Side-chain requirements for a nanobody against ribosomal protein bS6

The target is bS6, a protein of the small ribosomal subunit, from Chloroflexota. The site considered here is a face of β-strands, where hydrophobic side chains lie among charged ones, together with the adjoining C-terminal tail.

Target sequence: MAYELMYVVRPTVDEQTLASINEKVEKFITSAGGEVVKRDDWGKRRLAYPIAKFTEGFYAVLTFNFSPTAVRDLERALKLTEQVLRFIVVRLEDA

Starting nanobody (VHH): EVQLVESGGGVVQPGGSLRLSCVASRIRVSKRRMAWYRQTPGNQRDWLATIFPSGTIFYADSVKGRFTVSRDNAKNTVYLQMNSLRPEDTALYYCRDQTYDYWGQGTLVTVSS

This is the structural model for those sequences.
């Protein structure tokens, strides 16, 4: 099953911390038997609305193959990642 | 196959407005990362804006404040409202499904006096 994850990291993290968080997020997927197909980093972007009083954040989007049964654990792991302000997991529709 | 069909291009005077449409088939625009690009002859395609499934929208600095993206999920359509058009906005405008890299054929916008 193909999925897209968009996640947002606090704008206050430095480059090393951002790289560590990005690696950790990918490990959440690969450790559960998933495969990251594509990674798109969007850099620091303004939010349409504040999240936890931040008005911007570092956006990243992953396309990955994953078991539907593992999605809930992925979401829980992301919720526990302090520097991640927000995430959205969307199952991709077939053509 | 997935198809993206742009329309609404045309000739407009500087300062004018146009609204482009991108009608999608065999995918739901609400479930995909949908983007607008433009291209002039001899140049790479320039990213303009992206709308995500969440409704989050990012714009390139060159068009921020002048261009607005929206979508109509019932019509499976993404729009690009272009205001305060300038001659440098003359280009072929493309819709893209960034999730699977599908592209439309483009619609031509010409801004000239």
């Amino acid at each position: 099953m193909a999925y897209e994850l968009m996640y947002v990291v606090r704008p206050t993290v430095d480059e090393q911390t951002l790289a560590s968080i990005n690696e950790k997020v990918e490990k959440f997927i690969t450790s559960a038997g998933g495969e990251v197909v594509k990674r798109d980093d969007w850099g620091k972007r303004r939010l349409a609305y504040p999240i936890a009083k931040f008005t911007e954040g570092f956006y990243a989007v992953l396309t990955f193959n994953f078991s539907p049964t593992a999605v809930r654990d992925l979401e829980r792991a992301l919720k526990l990642t302090e520097q991640v302000l927000r995430f959205i997991v969307v199952r991709l529709e077939d053509a | 196959e997935v198809q993206l069909v742009e329309s609404g291009g045309g000739v407009v005077q500087p300062g004018g407005s146009l609204r482009l449409s991108c009608v999608a088939s065999r995918i739901r625009v609400s479930k995909r990362r949908m983007a607008w690009y433009r291209q002039t002859p001899g140049n790479q395609r320039d990213w303009l804006a992206t709308i995500f499934p969440s409704g989050t929208i990012f714009y390139a600095d060159s068009v921020k404040g002048r261009f607005t993206v929206s979508r109509d999920n019932a019509k499976n359509t993404v729009y690009l409202q272009m205001n305060s058009l300038r001659p440098e906005d003359t280009a072929l405008y493309y819709c893209r499904d960034q999730t699977y890299d599908y592209w439309g054929q483009g619609t031509l916008v010409t801004v000239s006096s």

All structures and binding changes described here are computational predictions, not observations. Residues are numbered sequentially along each chain, without an antibody scheme. Every change is made in the binder, and each variant is compared with the parent sequence, meaning the best design up to that point.

1. Phe52Tyr/Ser54Leu alters CDR2, where Phe52 rests on target Met6, Trp42 and Val61, and Ser54 on target Ile88. The pair is predicted to compromise affinity, and no reliable binding orientation emerges. A buried hydroxyl or the bulkier leucine may fit poorly against the strands.

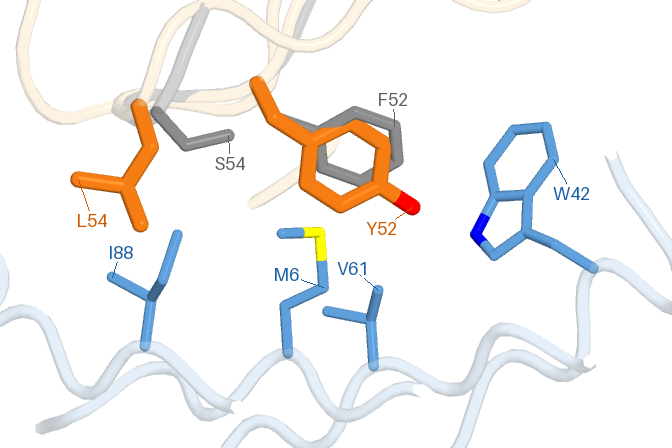
Phe52Tyr/Ser54Leu overlaid on the parent pose near target Met6, Trp42, Val61 and Ile88, with old side chains gray, new ones orange and target residues blue. Dashes in these pictures mark polar contacts in a single prediction; some don't hold up in repeat predictions, and the text doesn't count them.

2. Arg28Ser/Lys31Pro/Arg33Lys/Tyr100Asp spans CDR1 and CDR3. Arg28 grazes target Glu93, Lys31 lies against it, Arg33 forms a salt bridge with target Asp40, and Tyr100 meets target Leu92. The variant underperforms the parent sequence in modelled binding and cannot be placed with confidence. Removing positive charges while adding an aspartate plausibly suits the acidic tail badly.

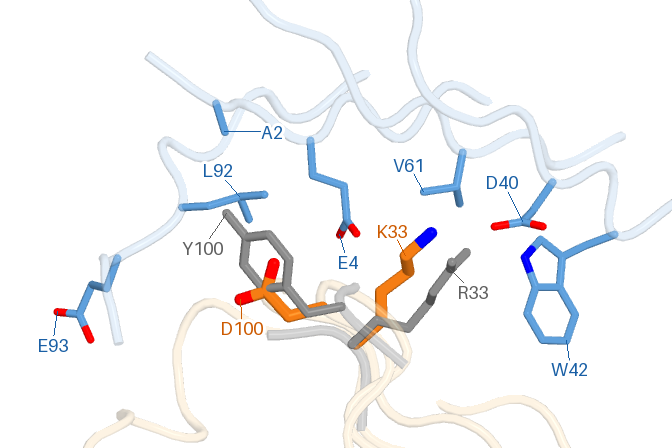
Arg33Lys/Tyr100Asp overlaid on the parent pose near target Asp40, Val61, Leu92 and Glu93.

3. Phe52Val/Phe58Ala/Gln98Tyr/Asp101Glu replaces both CDR2 rings that contact target Trp42, of which Phe58 also reaches target Arg45 and Tyr59. Gln98 only brushes the target, and Asp101 has no lasting contact. The prediction is a poorer binder with an uncertain pose, perhaps because the smaller side chains leave hydrophobic surface uncovered.

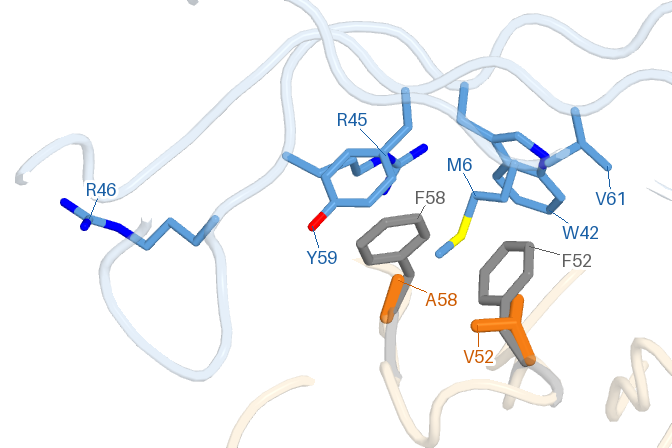
Phe52Val/Phe58Ala overlaid on the parent pose near target Met6, Trp42, Arg45 and Tyr59.

4. Phe58Ile/Tyr100Arg/Asp101Tyr removes the rings lying on target Trp42 and Leu92 and replaces the unengaged Asp101. These changes lower computed affinity and leave the complex ill defined. Isoleucine is hydrophobic but lacks a flat face, which may matter at position 58, although either CDR3 change could be responsible.

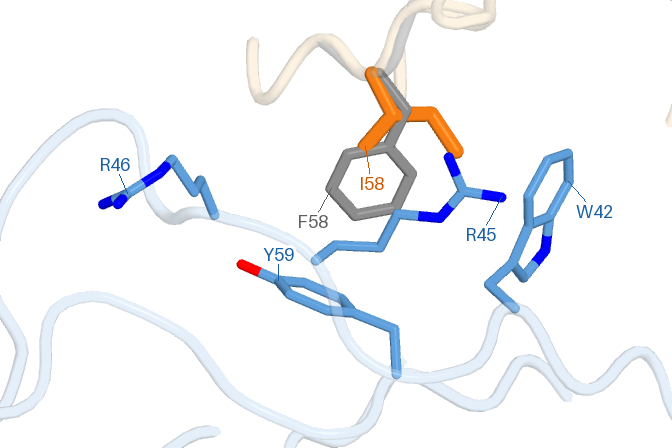
Phe58Ile overlaid on the parent pose near target Trp42, Arg45 and Tyr59.

5. Lys31Arg/Arg32Ile/Pro53Ala/Gln98Asp involves all three loops. Lys31 contacts target Glu93, Arg32 hydrogen-bonds to that residue's backbone, Pro53 sits on target Val90, and Gln98 skims target Lys38 and Trp42. The variant is predicted to outperform the parent sequence and replaces it. Ile32 gives up its predecessor's hydrogen bond, but Arg31 bonds to the backbone of target Arg91, lies along Leu92 and pairs main chain to main chain with Glu93. Binder Tyr100 also gains a bond to the Glu93 backbone. Ala53 stays on target Val90 and forms a backbone hydrogen bond to target Glu4, probably through the amide hydrogen that proline lacks. These bonds may explain the gain, though no single change can be credited.

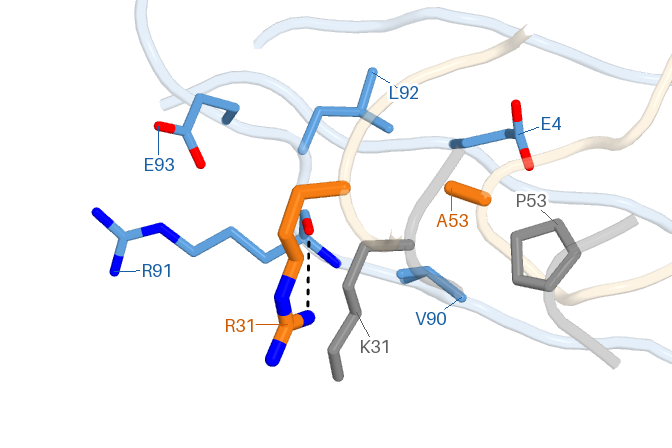
Lys31Arg/Pro53Ala beside target Glu4, Val90, Arg91, Leu92 and Glu93.

6. Phe52Ser/Phe58His/Thr99Ile/Tyr100Ser replaces the two phenylalanines on target Trp42, a threonine just reaching target Leu92, and the tyrosine engaging target Glu93 and Ala95. Predicted affinity falls sharply, and no dependable pose remains. Exchanging three large aromatic residues for smaller polar ones probably sacrifices much of the packing.

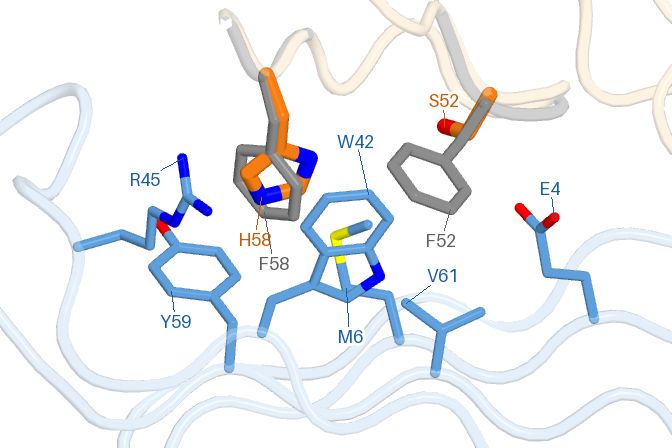
Phe52Ser/Phe58His overlaid on the parent pose near target Met6, Trp42, Tyr59 and Val61.

7. Ser54Ala/Thr99Val removes two hydroxyl groups. Ser54 touches target Ile88 and bonds through its backbone to target Glu4, while Thr99 has marginal contact with target Leu92. The variant binds better in the model and becomes the parent sequence. Ala54 preserves both contacts, and Val99 now packs against Leu92. Valine has nearly the shape of threonine with a methyl in place of the hydroxyl, which plausibly suits a leucine neighbour.

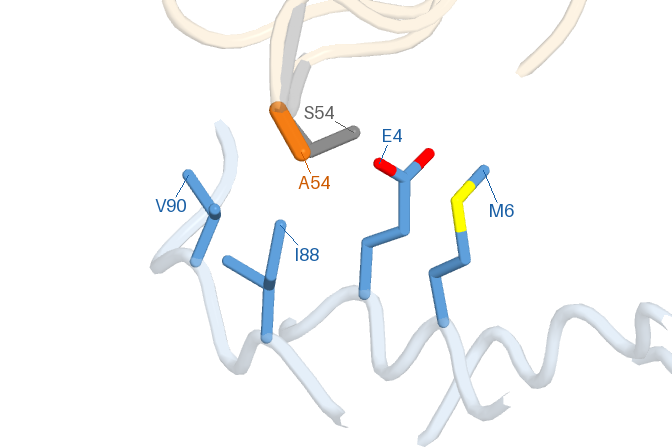
Ser54Ala beside target Glu4, Met6, Ile88 and Val90.

8. Arg28Pro/Phe52Met/Ala54Thr/Phe58Leu alters a residue at the fringe of target Glu93, the alanine on target Ile88 and both rings on target Trp42. A far poorer binder is predicted, with no convincing placement. Hydrophobicity without aromatic shape may be insufficient here, although the proline and threonine could also interfere.

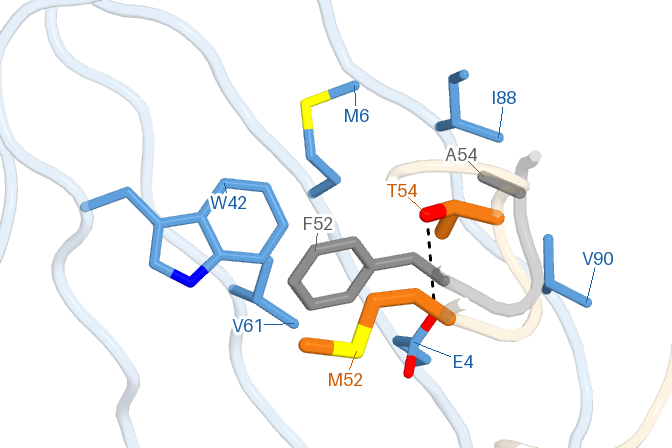
Phe52Met/Ala54Thr beside target Glu4, Met6, Trp42 and Ile88.

9. Thr50Pro/Phe52Tyr/Phe58Met/Tyr100Met changes three neighbours of target Trp42, among which Thr50 makes only slight contact, and the tyrosine on the target's tail. The combination severely compromises modelled affinity and leaves the orientation unresolved. Proline may distort the binder strand leading into CDR2, compounding the loss of two rings.

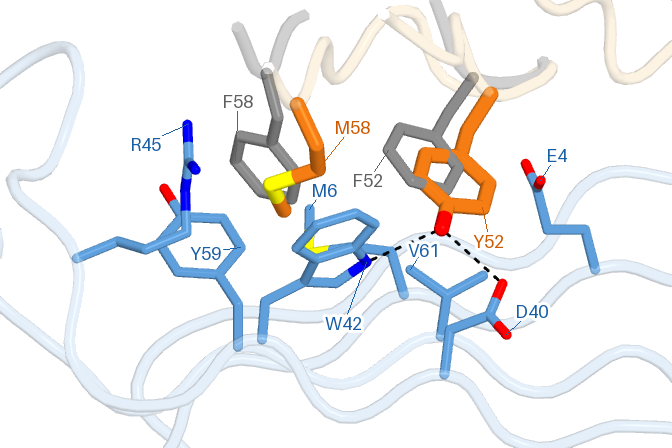
Phe52Tyr/Phe58Met beside target Met6, Trp42, Arg45 and Tyr59.

10. Ala53Asn/Tyr100Phe alters the alanine against target Glu4 and Val90 and the tyrosine bonded to the backbone of target Glu93. The variant falls far below the parent sequence in predicted binding and has no trustworthy pose. Asparagine may crowd position 53, or the tyrosine hydroxyl may be needed to hold the tail.

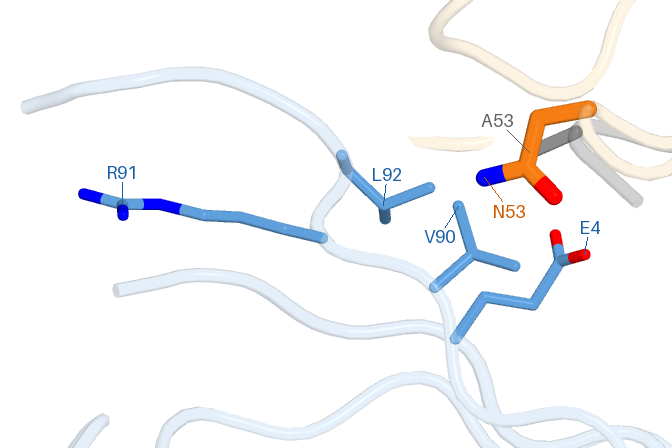
Ala53Asn beside target Glu4, Val90, Arg91 and Leu92.

11. Ile27Val/Arg31Thr/Arg33Ile/Phe58Trp replaces two residues on target Glu93, a ring on target Trp42, and Arg33, which in this parent forms salt bridges with target Glu4 and Asp40 and a hydrogen bond with Thr63. Binding is expected to be much weaker. The nanobody adopts a different pose, with Ile33 on target Arg72 and Arg76, Trp58 among target Lys24, Phe28, Ala77 and Leu80, and Val27 and Thr31 disengaged. Losing both arginines may remove the polar anchors for the original site.

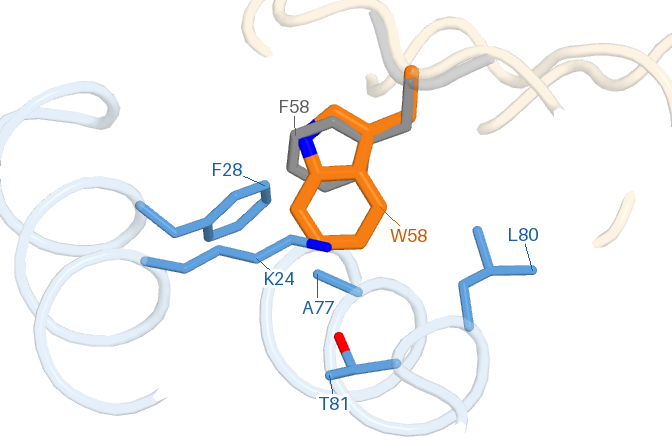
Phe58Trp, with the parent superposed, beside target Lys24, Phe28, Ala77 and Leu80.

12. Ile32Tyr/Ala53Gly/Val99Thr affects a residue that skims the target's tail and two that rest on target Val90 and Leu92, respectively. Computed affinity drops steeply, and the pose becomes uncertain. Glycine may loosen CDR2 while threonine weakens a nonpolar contact, and the large tyrosine could add crowding.

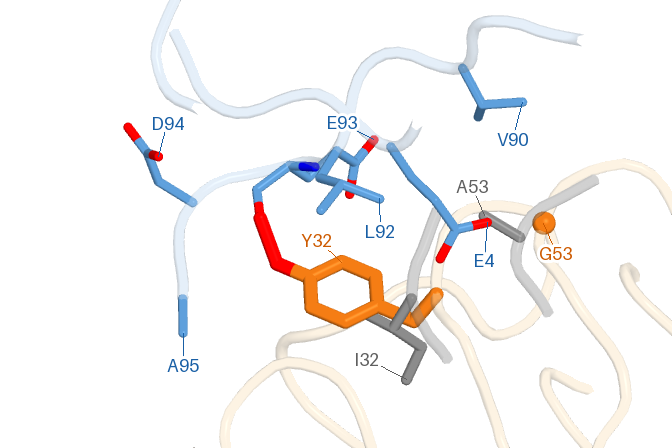
Ile32Tyr/Ala53Gly beside target Glu4, Val90, Leu92 and Glu93.

13. Ile27Trp/Phe58Asp changes the isoleucine on target Glu93 and the ring against target Trp42, Arg45 and Tyr59. The variant greatly underperforms the parent sequence in the model, without settling into a clear orientation. Although aspartate could in principle pair with Arg45, burying its charge beside two aromatic residues is probably costly, and the bulk of Trp27 may contribute.

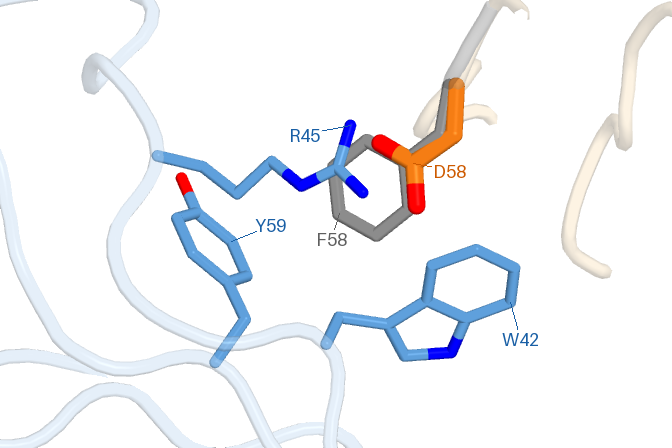
Phe58Asp overlaid on the parent pose near target Trp42, Arg45 and Tyr59.

14. Tyr59Leu/Asp98Lys concerns the rim, where binder Tyr59 grazes target Arg45 and Asp98 grazes target Lys38. The predicted result is a poorer binder. Leu59 keeps the faint contact, Lys98 has no stable partner, and binder Arg33 no longer lies close to the like charge of Lys38. These contacts do not readily explain the loss, although reversing a charge near Lys38 may be unfavourable.

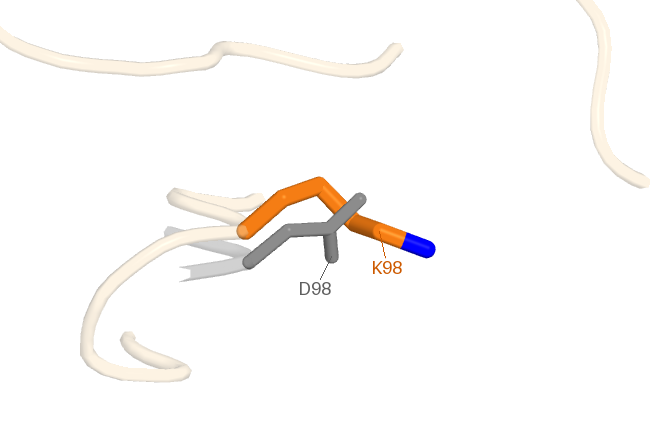
Asp98Lys in the binder, with no target residue near enough to be drawn.

15. Ile27Val/Arg33Glu/Ala53Gly/Phe58Pro alters residues contacting, in order, target Glu93, the Glu4 and Asp40 pair, Val90 and Trp42. The changes strongly compromise predicted affinity, and no credible complex results. Glutamate would face two carboxylates and is probably repelled, while glycine and proline may disturb CDR2.

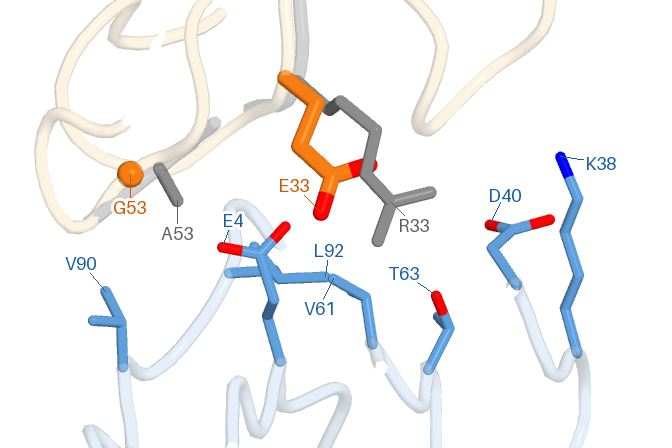
Arg33Glu/Ala53Gly overlaid on the parent pose near target Glu4, Asp40, Thr63 and Val90.

16. Ile27Val/Ala54Ser/Thr56Ile shortens the residue on target Glu93, restores serine beside target Ile88 and replaces the threonine on target Met6. The variant outperforms the parent sequence in computed binding and is carried forward. All three positions keep those packing partners, although Ser54 lacks the backbone bond to target Glu4. Elsewhere, the Asp98 backbone gains a hydrogen bond to target Lys38, and Tyr100 gains one to the backbone of target Ala95. Isoleucine may suit the nonpolar methionine better than threonine does, but its effect is not isolated.

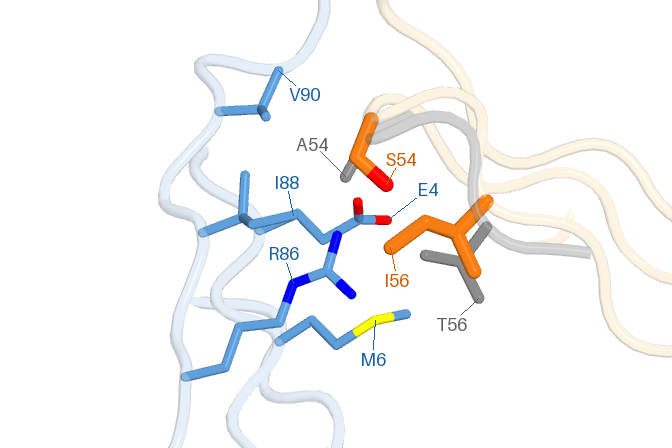
Ala54Ser/Thr56Ile beside target Glu4, Met6, Arg86 and Ile88.

17. Arg31Tyr/Phe52Arg replaces the arginine running along target Leu92 and Glu93 and the ring covering target Glu4, Met6, Trp42 and Val61. The variant is expected to bind far more weakly, and its position is undetermined. A charge at position 52 is probably hard to bury on this largely hydrophobic patch, and Tyr31 may fit the tail less well.

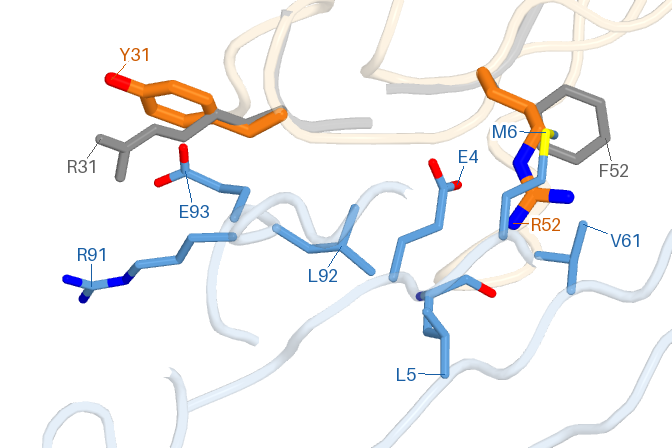
Arg31Tyr/Phe52Arg overlaid on the parent pose near target Met6, Val61, Leu92 and Glu93.

18. Ile56Leu/Phe58Asp/Val99Tyr changes the isoleucine on target Met6, the ring spanning target Met6, Trp42, Arg45 and Tyr59, and the valine on target Leu92. Modelled affinity is greatly reduced, with no secure pose. As in variant 13, aspartate in an aromatic environment is a likely cause, though tyrosine may also be too large at position 99.

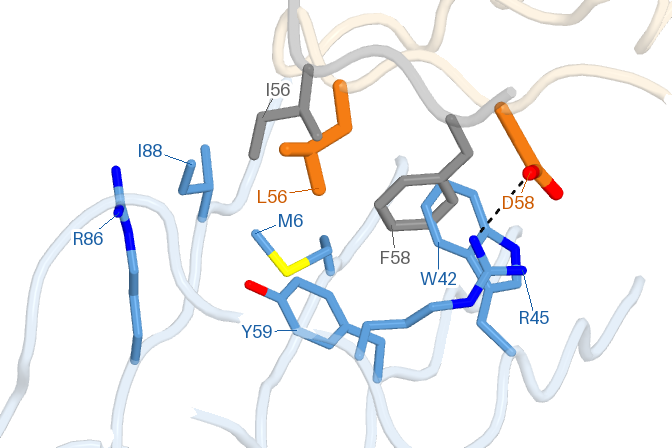
Ile56Leu/Phe58Asp beside target Met6, Trp42, Arg45 and Tyr59.

The best design overall is variant 16, which differs from the start by Ile27Val/Lys31Arg/Arg32Ile/Pro53Ala/Thr56Ile/Gln98Asp/Thr99Val. It is predicted to bind far better than the starting nanobody, and its interface is modelled with moderate confidence.

Final sequence: EVQLVESGGGVVQPGGSLRLSCVASRVRVSRIRMAWYRQTPGNQRDWLATIFASGIIFYADSVKGRFTVSRDNAKNTVYLQMNSLRPEDTALYYCRDDVYDYWGQGTLVTVSS

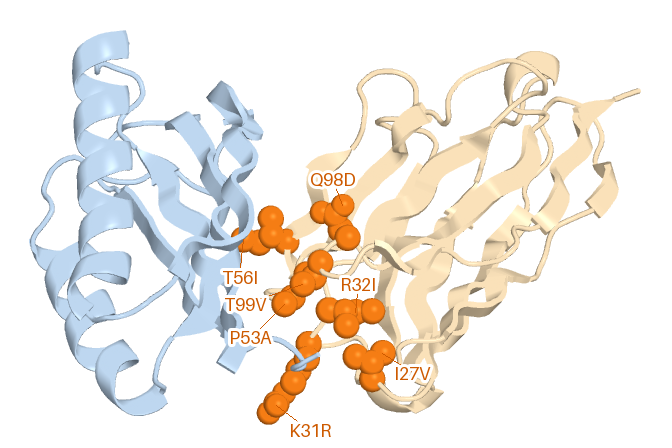
The final complex, with the target pale blue, the binder pale orange and side chains that differ from the start as orange spheres.

Because every variant combines changes, the preferences of individual positions remain inferences. The predictions favour an aromatic core in which binder Phe52 and Phe58, supported by framework Trp47, cover the patch formed by target Met6, Trp42, Tyr59 and Val61. Beside it, they favour alanine at binder position 53, with its backbone free to bond to target Glu4, a small residue at 54, and nonpolar side chains at 56 and 99 against target Met6 and Leu92. Polar contacts complete the modelled interface: binder Arg33 pairs with target Glu4 and Asp40, Asp98 pairs with target Lys38, and Arg31 and Tyr100 hydrogen-bond to the backbone of the tail. Every variant that replaces Arg33, Phe52, Phe58 or Tyr100 is predicted to bind less well. The predictions therefore favour keeping these four residues and avoiding charge in the aromatic core, extra bulk at 53 and 54, and new proline or glycine in the binding loops.